The target is a carrier domain-containing protein from Nocardia arthritidis, possibly just one domain of it. Its binding site is a mostly helical surface where hydrophobic side chains sit beside charged ones. The binder is a nanobody, and both chains are numbered sequentially, without an antibody numbering scheme.

Target sequence: MVLMNTENVSAESIADNLEARVRRIGQIDANEIEFNRSVHLFEMGYLDSMGAVRLIEFIEGTYCLKLSEEQLNDSTFRSINGMARIVANILSQRNVA

Starting nanobody: QVQLVESGGGLVQAGGSLRLSCAASGSLSRIIEMGWYRQAPGKERELVAAIDLFLKTNYADSVKGRFTISRDNAKNTVYLQMNSLKPEDTAVYYCNFNTARISGGTVYQYDYWGKGTPVTVSS

In silico complex, binder last:
Amino acid sequence: MVLMNTENVSAESIADNLEARVRRIGQIDANEIEFNRSVHLFEMGYLDSMGAVRLIEFIEGTYCLKLSEEQLNDSTFRSINGMARIVANILSQRNVA
Amino acid sequence: QVQLVESGGGLVQAGGSLRLSCAASGSLSRIIEMGWYRQAPGKERELVAAIDLFLKTNYADSVKGRFTISRDNAKNTVYLQMNSLKPEDTAVYYCNFNTARISGGTVYQYDYWGKGTPVTVSS
């Protein structure tokens, strides 16, 4: 079943949205050469705990989902690419119903 | 309306162990950090340990290696395992939950504090 799947499950489109939002929250300059979608956002200092809350609320609001404690504890939920994969997985499981 | 309920304090001999727990009653916004603080007579309240929503921990230097903070994701409960207790650990221990709610693009943070549970470590 491929209903409404192409716009909501693409990890790349999710990563596009997350990067734009992370750059806004963290006020990350376009010239920041160490920033990319694979870096650990919190160890690198791009987001703090309040930034994490804003990003989580953005994700949950944008995709109409709730992130579980297991998903938040996932070690890959620390980079844009890791977050995008977790979100894409949630959305793909929703479409199986 | 939200109350934090601490338990596990008491009197213990030096070298002993205690396990503190703290659970929230009521509905909370997203908890971004849970922590334990302590206040000895005549001293300022100080951070003992904190754990964030990603399970990253922060400990006071005086307790590193002896105390362990943990949280139970299902029960909105924070724990403090206190081993190798010393008389200088004697204090009232308070739990703290820091929560956040976003409204109209603004982040509102709230702190909730327990009433405290006394811990006495005798020599």

Every structure and outcome here is computed, with predicted complexes judged at their interface and nothing measured. Each step makes a few changes to the baseline, the best design so far. Changes always refer to the nanobody, mostly its binding loops, CDR1, CDR2 and CDR3.

How is the predicted favourability of binding affected by R30T, A100I and G105E? It goes down. In the baseline, R30 in CDR1 lies against target I56 and forms a salt bridge with target E60. In CDR3, A100 touches target V53 and G105 hydrogen-bonds through its backbone to target R54. Threonine cannot make that salt bridge and the other changes add bulk, but the variant cannot be placed reliably, so the cause stays open.

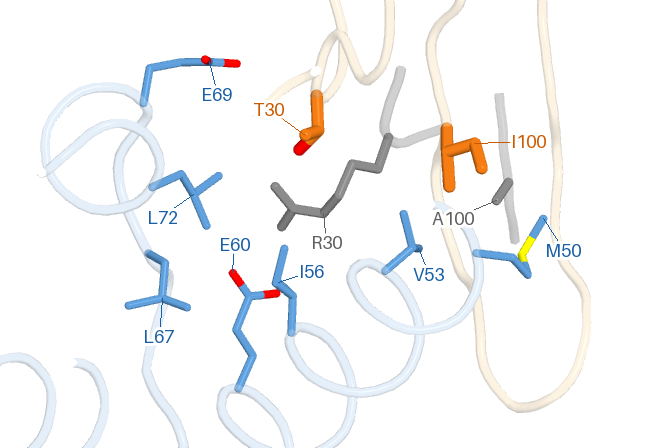
R30T and A100I near target V53, I56 and E60, with old side chains gray, new ones orange and target residues blue. These views use one predicted model apiece and draw its polar contacts as dashes; the description keeps to bonds found in a majority of the models.

Is the R30T, G105T variant predicted to be a stronger binder? No, a weaker one, again with an uncertain position. R30 loses its charge and reach, and a branched side chain may restrict the backbone where G105 meets target R54. Either could matter.

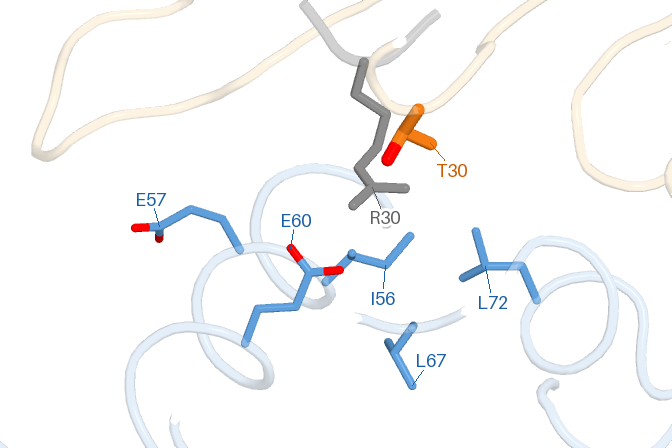
R30T beside target I56, E57 and E60.

Does the I32Y, L53Y, F54Y variant lose predicted affinity? Yes, and no dependable complex emerges. I32 in CDR1 rests on target V53, while L53 in CDR2 only grazes the target. Its neighbour F54 nestles among target F42, A52, F77 and R78, with a backbone hydrogen bond to R78. The larger, more polar tyrosines may fit poorly here.

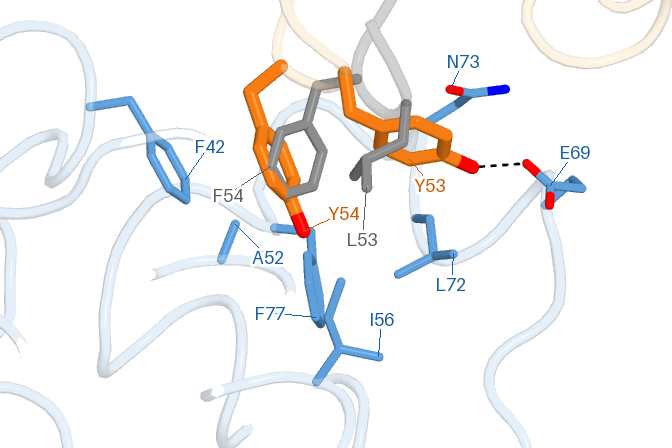
F54Y and L53Y near target F42, A52, I56 and F77.

Would R30Y, I32Y and I102Q likely compromise the nanobody's hold? Yes, it is predicted to loosen. The arginine that pairs with target E60 goes, as do the isoleucines that cover target V53, with I102 in CDR3 also reaching target R54 and E57. What replaces those contacts is unclear.

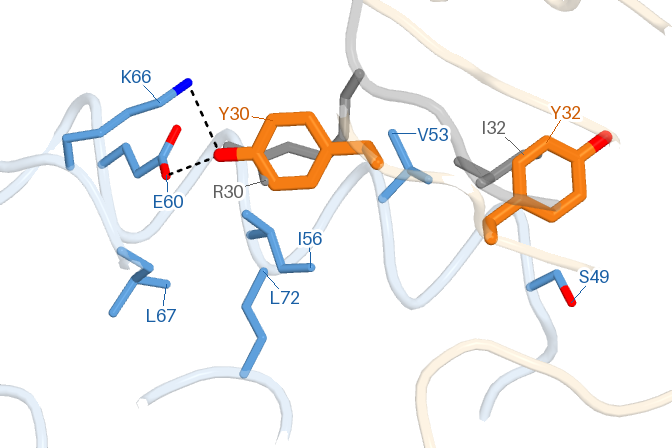
R30Y and I32Y near target V53, I56 and E60.

Which direction does predicted binding move with I32P, F54L and G105I? Downward, without a trustworthy binding geometry. Proline constrains CDR1, leucine removes the ring beside target F42 and F77, and isoleucine stiffens the CDR3 turn near target R54. Their effects cannot be separated.

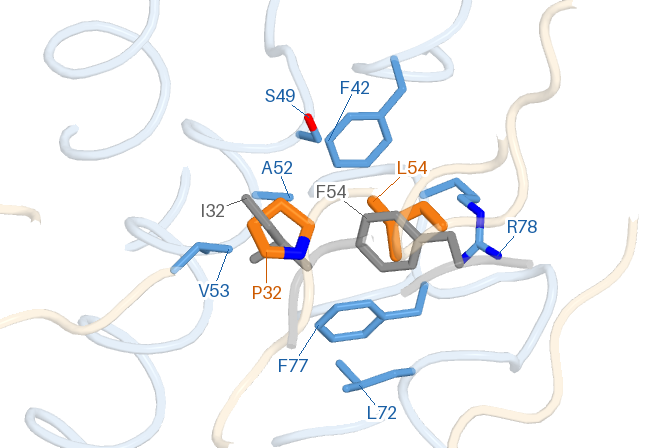
F54L and I32P near target F42, A52, V53 and F77.

What happens to the computed favourability of binding with I102R and V107L? It goes up. Position 102 trades packing on target V53, R54 and E57 for a salt bridge with E57. The longer leucine at 107 keeps valine's contacts with target M50 and R54 and adds V53. In CDR1, R30 shifts from target I56 to V53, and I32 loses its contact. Charge pairing and fuller hydrophobic cover plausibly both help, and the pair enters the baseline.

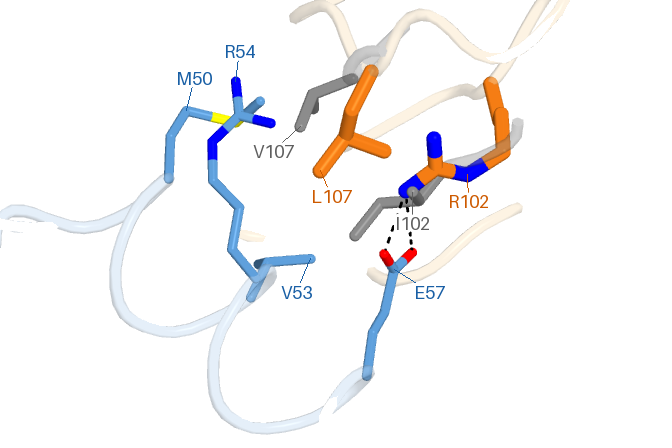
V107L and I102R facing target M50, V53, R54 and E57.

Is the F54Y, Q109V variant expected to bind more strongly? No, far more weakly, and its placement is unreliable. Tyrosine adds a hydroxyl to the ring lodged against target F42 and A52, which may be costly to bury. Valine also shortens Q109, a CDR3 residue that leans on target M50.

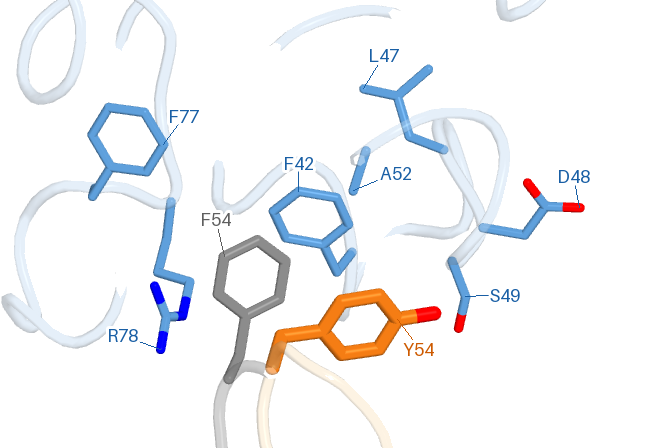
F54Y among target F42, A52, F77 and R78.

Do R30K, F54L and L107M cost predicted affinity? Yes, affinity is lost. K30 keeps the salt bridge to target E60 but leaves V53. L54 keeps target F42 and R78, including the backbone bond, but misses A52. M107 stays on target M50 and V53 while swapping R54 for E57. Even these conservative changes seem to thin the packing.

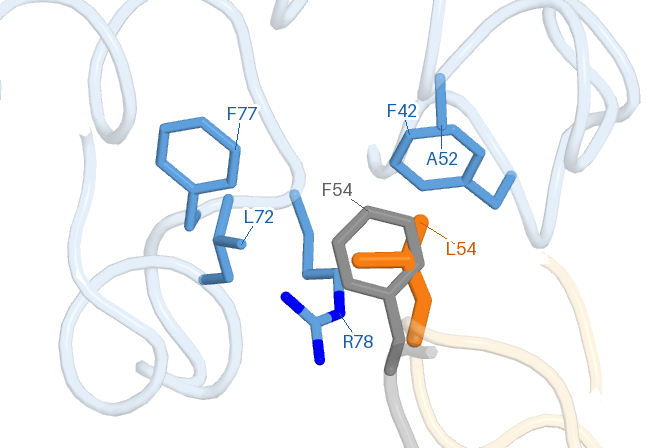
F54L beside target F42, A52 and R78.

Would R30V, R102Y and Q109V be expected to weaken the hold? Yes, severely. No credible arrangement is found. The changes remove the arginines paired with target E60 and E57 and shorten the side chain on target M50. Losing both salt bridges is a reasonable suspect.

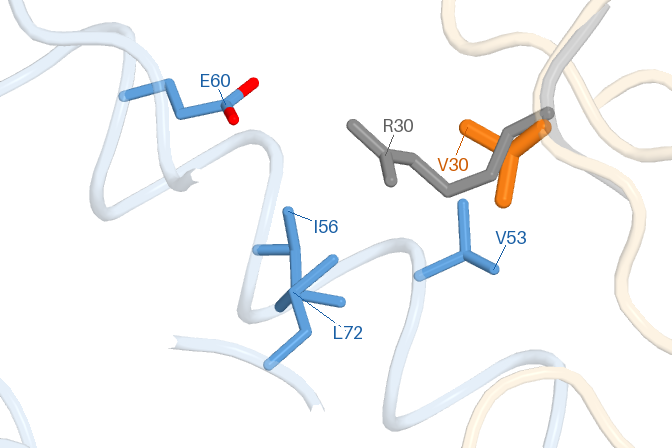
R30V near target V53, I56 and E60, with the variant laid onto the earlier design's pose.

Which way does modelled binding go with F54E and R102H? Sharply downward, with no well-defined complex. Glutamate brings a charge to the hydrophobic spot by target F42 and A52. Histidine, shorter than arginine and mostly neutral, is probably a poor partner for target E57.

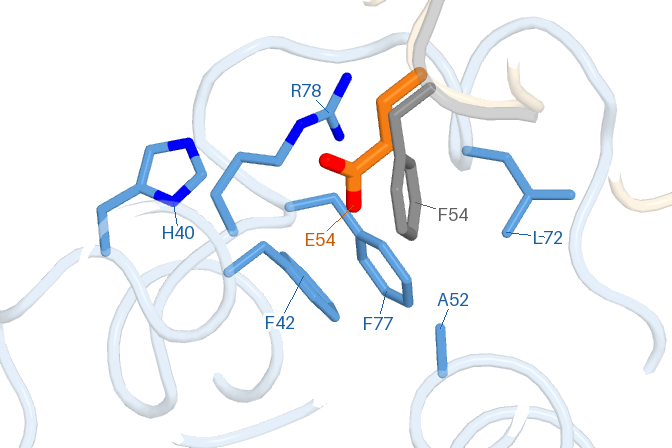
F54E near target F42, A52 and R78, with the variant laid onto the earlier design's pose.

How does the predicted favourability of binding respond to L53K and L55Q? It falls a long way, and the docking becomes uncertain. In CDR2, L53 brushes target V53, I56 and N73, and L55 rests against target N73. Such light contacts do not readily explain the drop, though a lysine near V53 and I56 could be unwelcome.

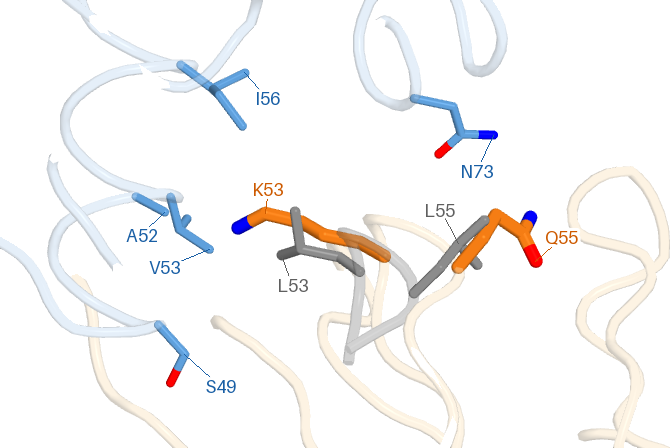
L53K and L55Q near target V53, I56 and N73.

Is the R30W, A100F, Y108A variant a stronger binder in the model? No, a much weaker one, with no convincing fit. Tryptophan gives up the salt bridge to target E60, and phenylalanine may crowd target V53 where alanine fitted. Y108 in CDR3 only skims target M50, so has little direct contact to lose.

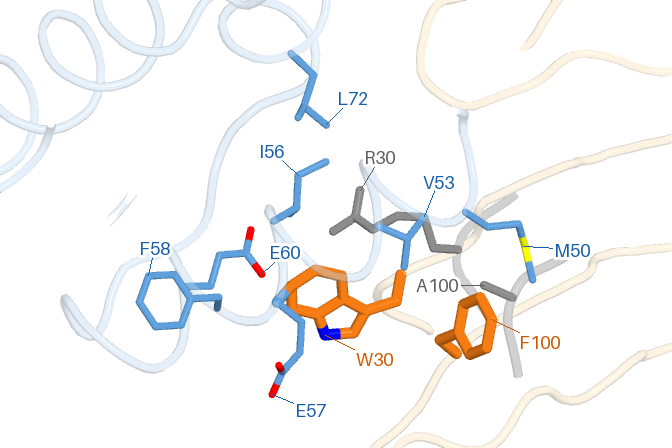
R30W and A100F near target M50, V53, I56 and E60.

Does predicted affinity suffer with F54Q and Q109I? Yes, heavily, and the nanobody's position is in doubt. A polar amide replaces the ring against target F42 and A52, and a branched side chain replaces the glutamine on target M50. Either may spoil the fit.

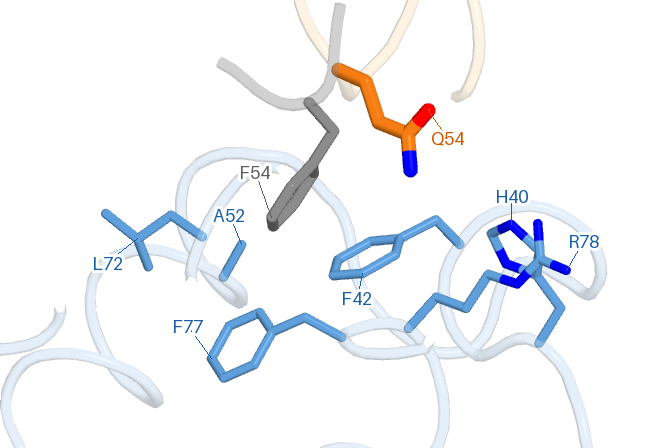
F54Q among target F42, A52, F77 and R78.

Would S29G, L55G and Y108R likely compromise the hold? Unlikely; it is predicted to tighten. Position 29 in CDR1 has no lasting contact before or after, and R108 skims target M50 as tyrosine did. G55 replaces side-chain packing on target N73 with a backbone hydrogen bond to it. The nanobody's I32 regains target V53, and its framework residue R71 gains a salt bridge to target E69 and a hydrogen bond to target N73. Glycine may let this edge settle closer, although no change is tested alone. All three join the baseline.

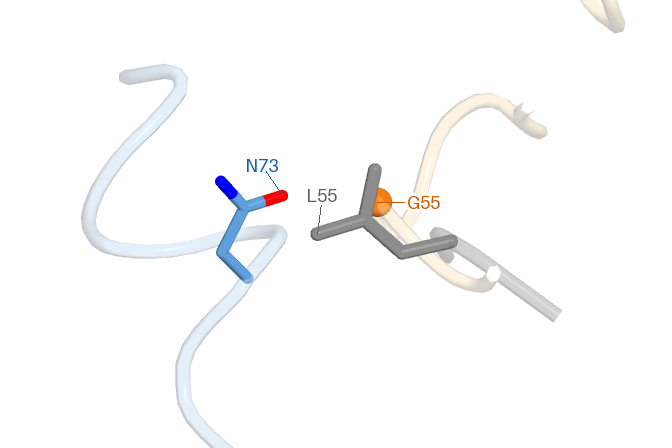
L55G next to target N73.

In which direction do R102V and Q109E move predicted binding? Downward. V102 escapes the like charge of target R54, but loses the salt bridge to E57 and makes no steady contact. E109 still lies on target M50. The nanobody's R30 picks up E57, apparently without making up the loss.

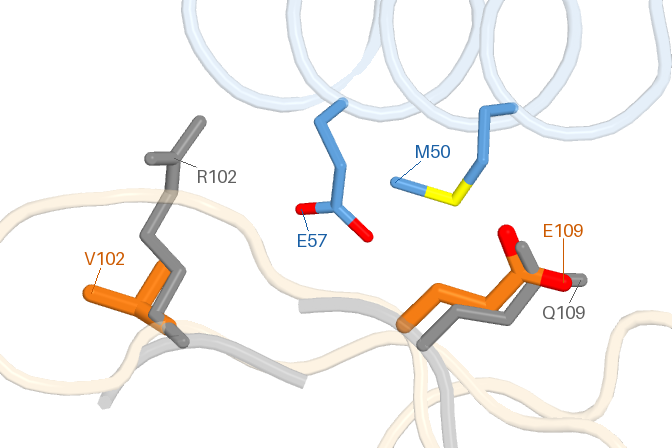
Q109E and R102V near target M50 and E57.

How is the modelled favourability of binding affected by F54L, L107F and R108K? It drops steeply. In this baseline F54 touches target F42, A52, L72, F77 and R78, whereas leucine keeps only F42 and R78, backbone bond included. F107 meets the same residues as L107, and K108 loses a faint touch on target M50. The nanobody's A100 leaves target V53, and R102 gives up target E57 as R30 gains it. An underfilled pocket and a disturbed CDR3 could both contribute.

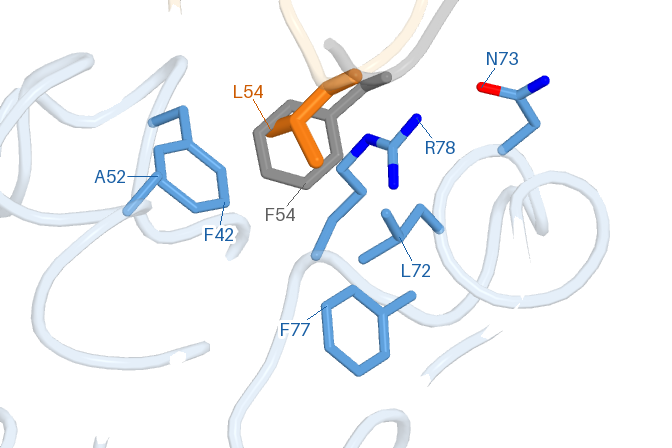
F54L among target F42, A52, L72, F77 and R78.

Does the R30N, L107V variant come out as a stronger binder? No, it is predicted to be far weaker and cannot be positioned with confidence. Asparagine cannot form the salt bridge with target E60, and valine offers less surface to target M50, V53, R54 and E57. The starting design does dock with V107, which casts some suspicion on R30N.

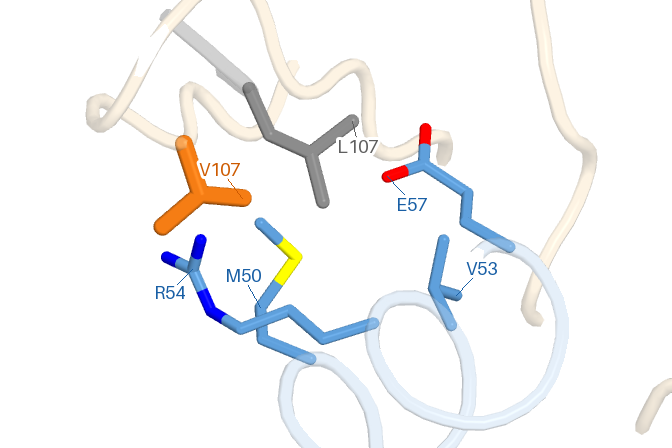
L107V near target M50, V53, R54 and E57, with the variant laid onto the earlier design's pose.

Does the L53F, G55E, L107I variant lose predicted affinity? Yes, a great deal. F53 gains firmer contact with target I56, and I32 reaches target S49. But E55 loses the backbone bond to target N73, and I107 slips off target V53. In the framework, R71 lets go of target E69 and N73, and the nanobody's own N73 loses a hydrogen bond to target E69. Glutamate may disrupt this acidic edge of the site.

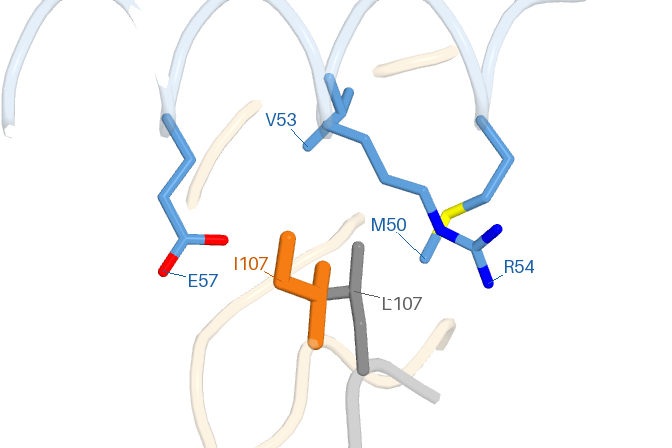
L107I facing target M50, V53, R54 and E57.

Would E33L and M34V likely weaken the hold? Unlikely; the prediction is a tighter one. Neither CDR1 position makes steady contact with the target, before or after. Elsewhere, the nanobody's L53 settles onto target I56, while R71 loses its hydrogen bond to target N73. The contacts do not really explain the gain, which may come from how the loops are supported. Both changes are kept.

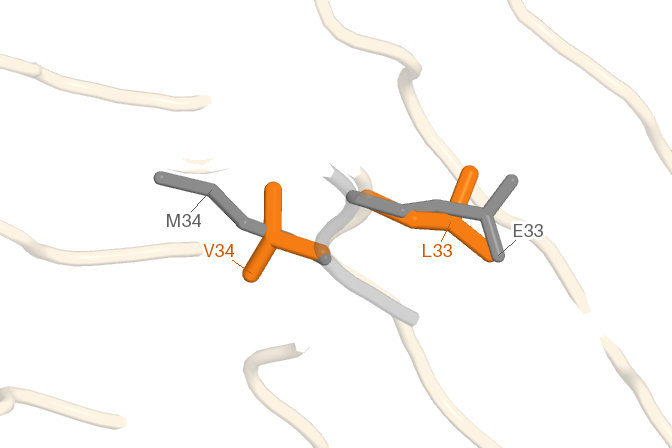
E33L and M34V, with no target residue close enough to be drawn.

That design is the best overall, carrying S29G, E33L, M34V, L55G, I102R, V107L and Y108R. It is predicted to bind far better than the start, with moderate confidence in its interface.

Final nanobody: QVQLVESGGGLVQAGGSLRLSCAASGSLGRIILVGWYRQAPGKERELVAAIDLFGKTNYADSVKGRFTISRDNAKNTVYLQMNSLKPEDTAVYYCNFNTARRSGGTLRQYDYWGKGTPVTVSS

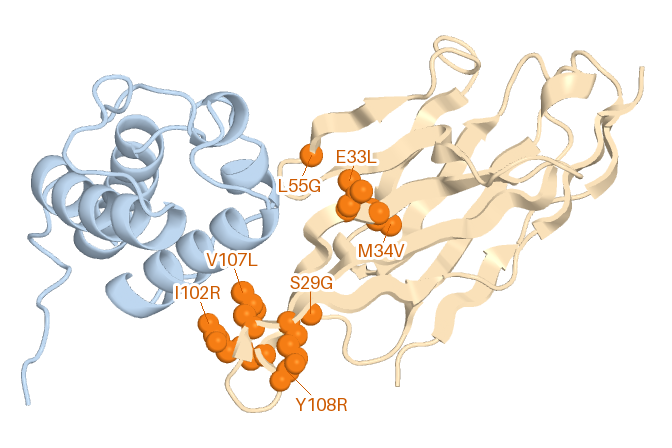
The final complex, with the target pale blue, the nanobody pale orange and side chains that differ from the start as orange spheres.

So what does this target want? The predictions favor hydrophobic cover in the middle and matching charges around it. Phenylalanine at nanobody position 54 fills the pocket formed by target F42, A52, F77 and R78. I32, L53, a small A100, L107 and Q109 cover target M50, V53 and I56. Arginines at 30, 102 and 71 pair with target E60, E57 and E69 respectively, and glycine at 55 offers its backbone to target N73.

The predictions disfavor replacing F54 or R30, removing the charge at 102, and adding bulk at 100 or an acid at 55. Every variant that does so fares worse, though each carries other changes too, so these are patterns rather than isolated effects.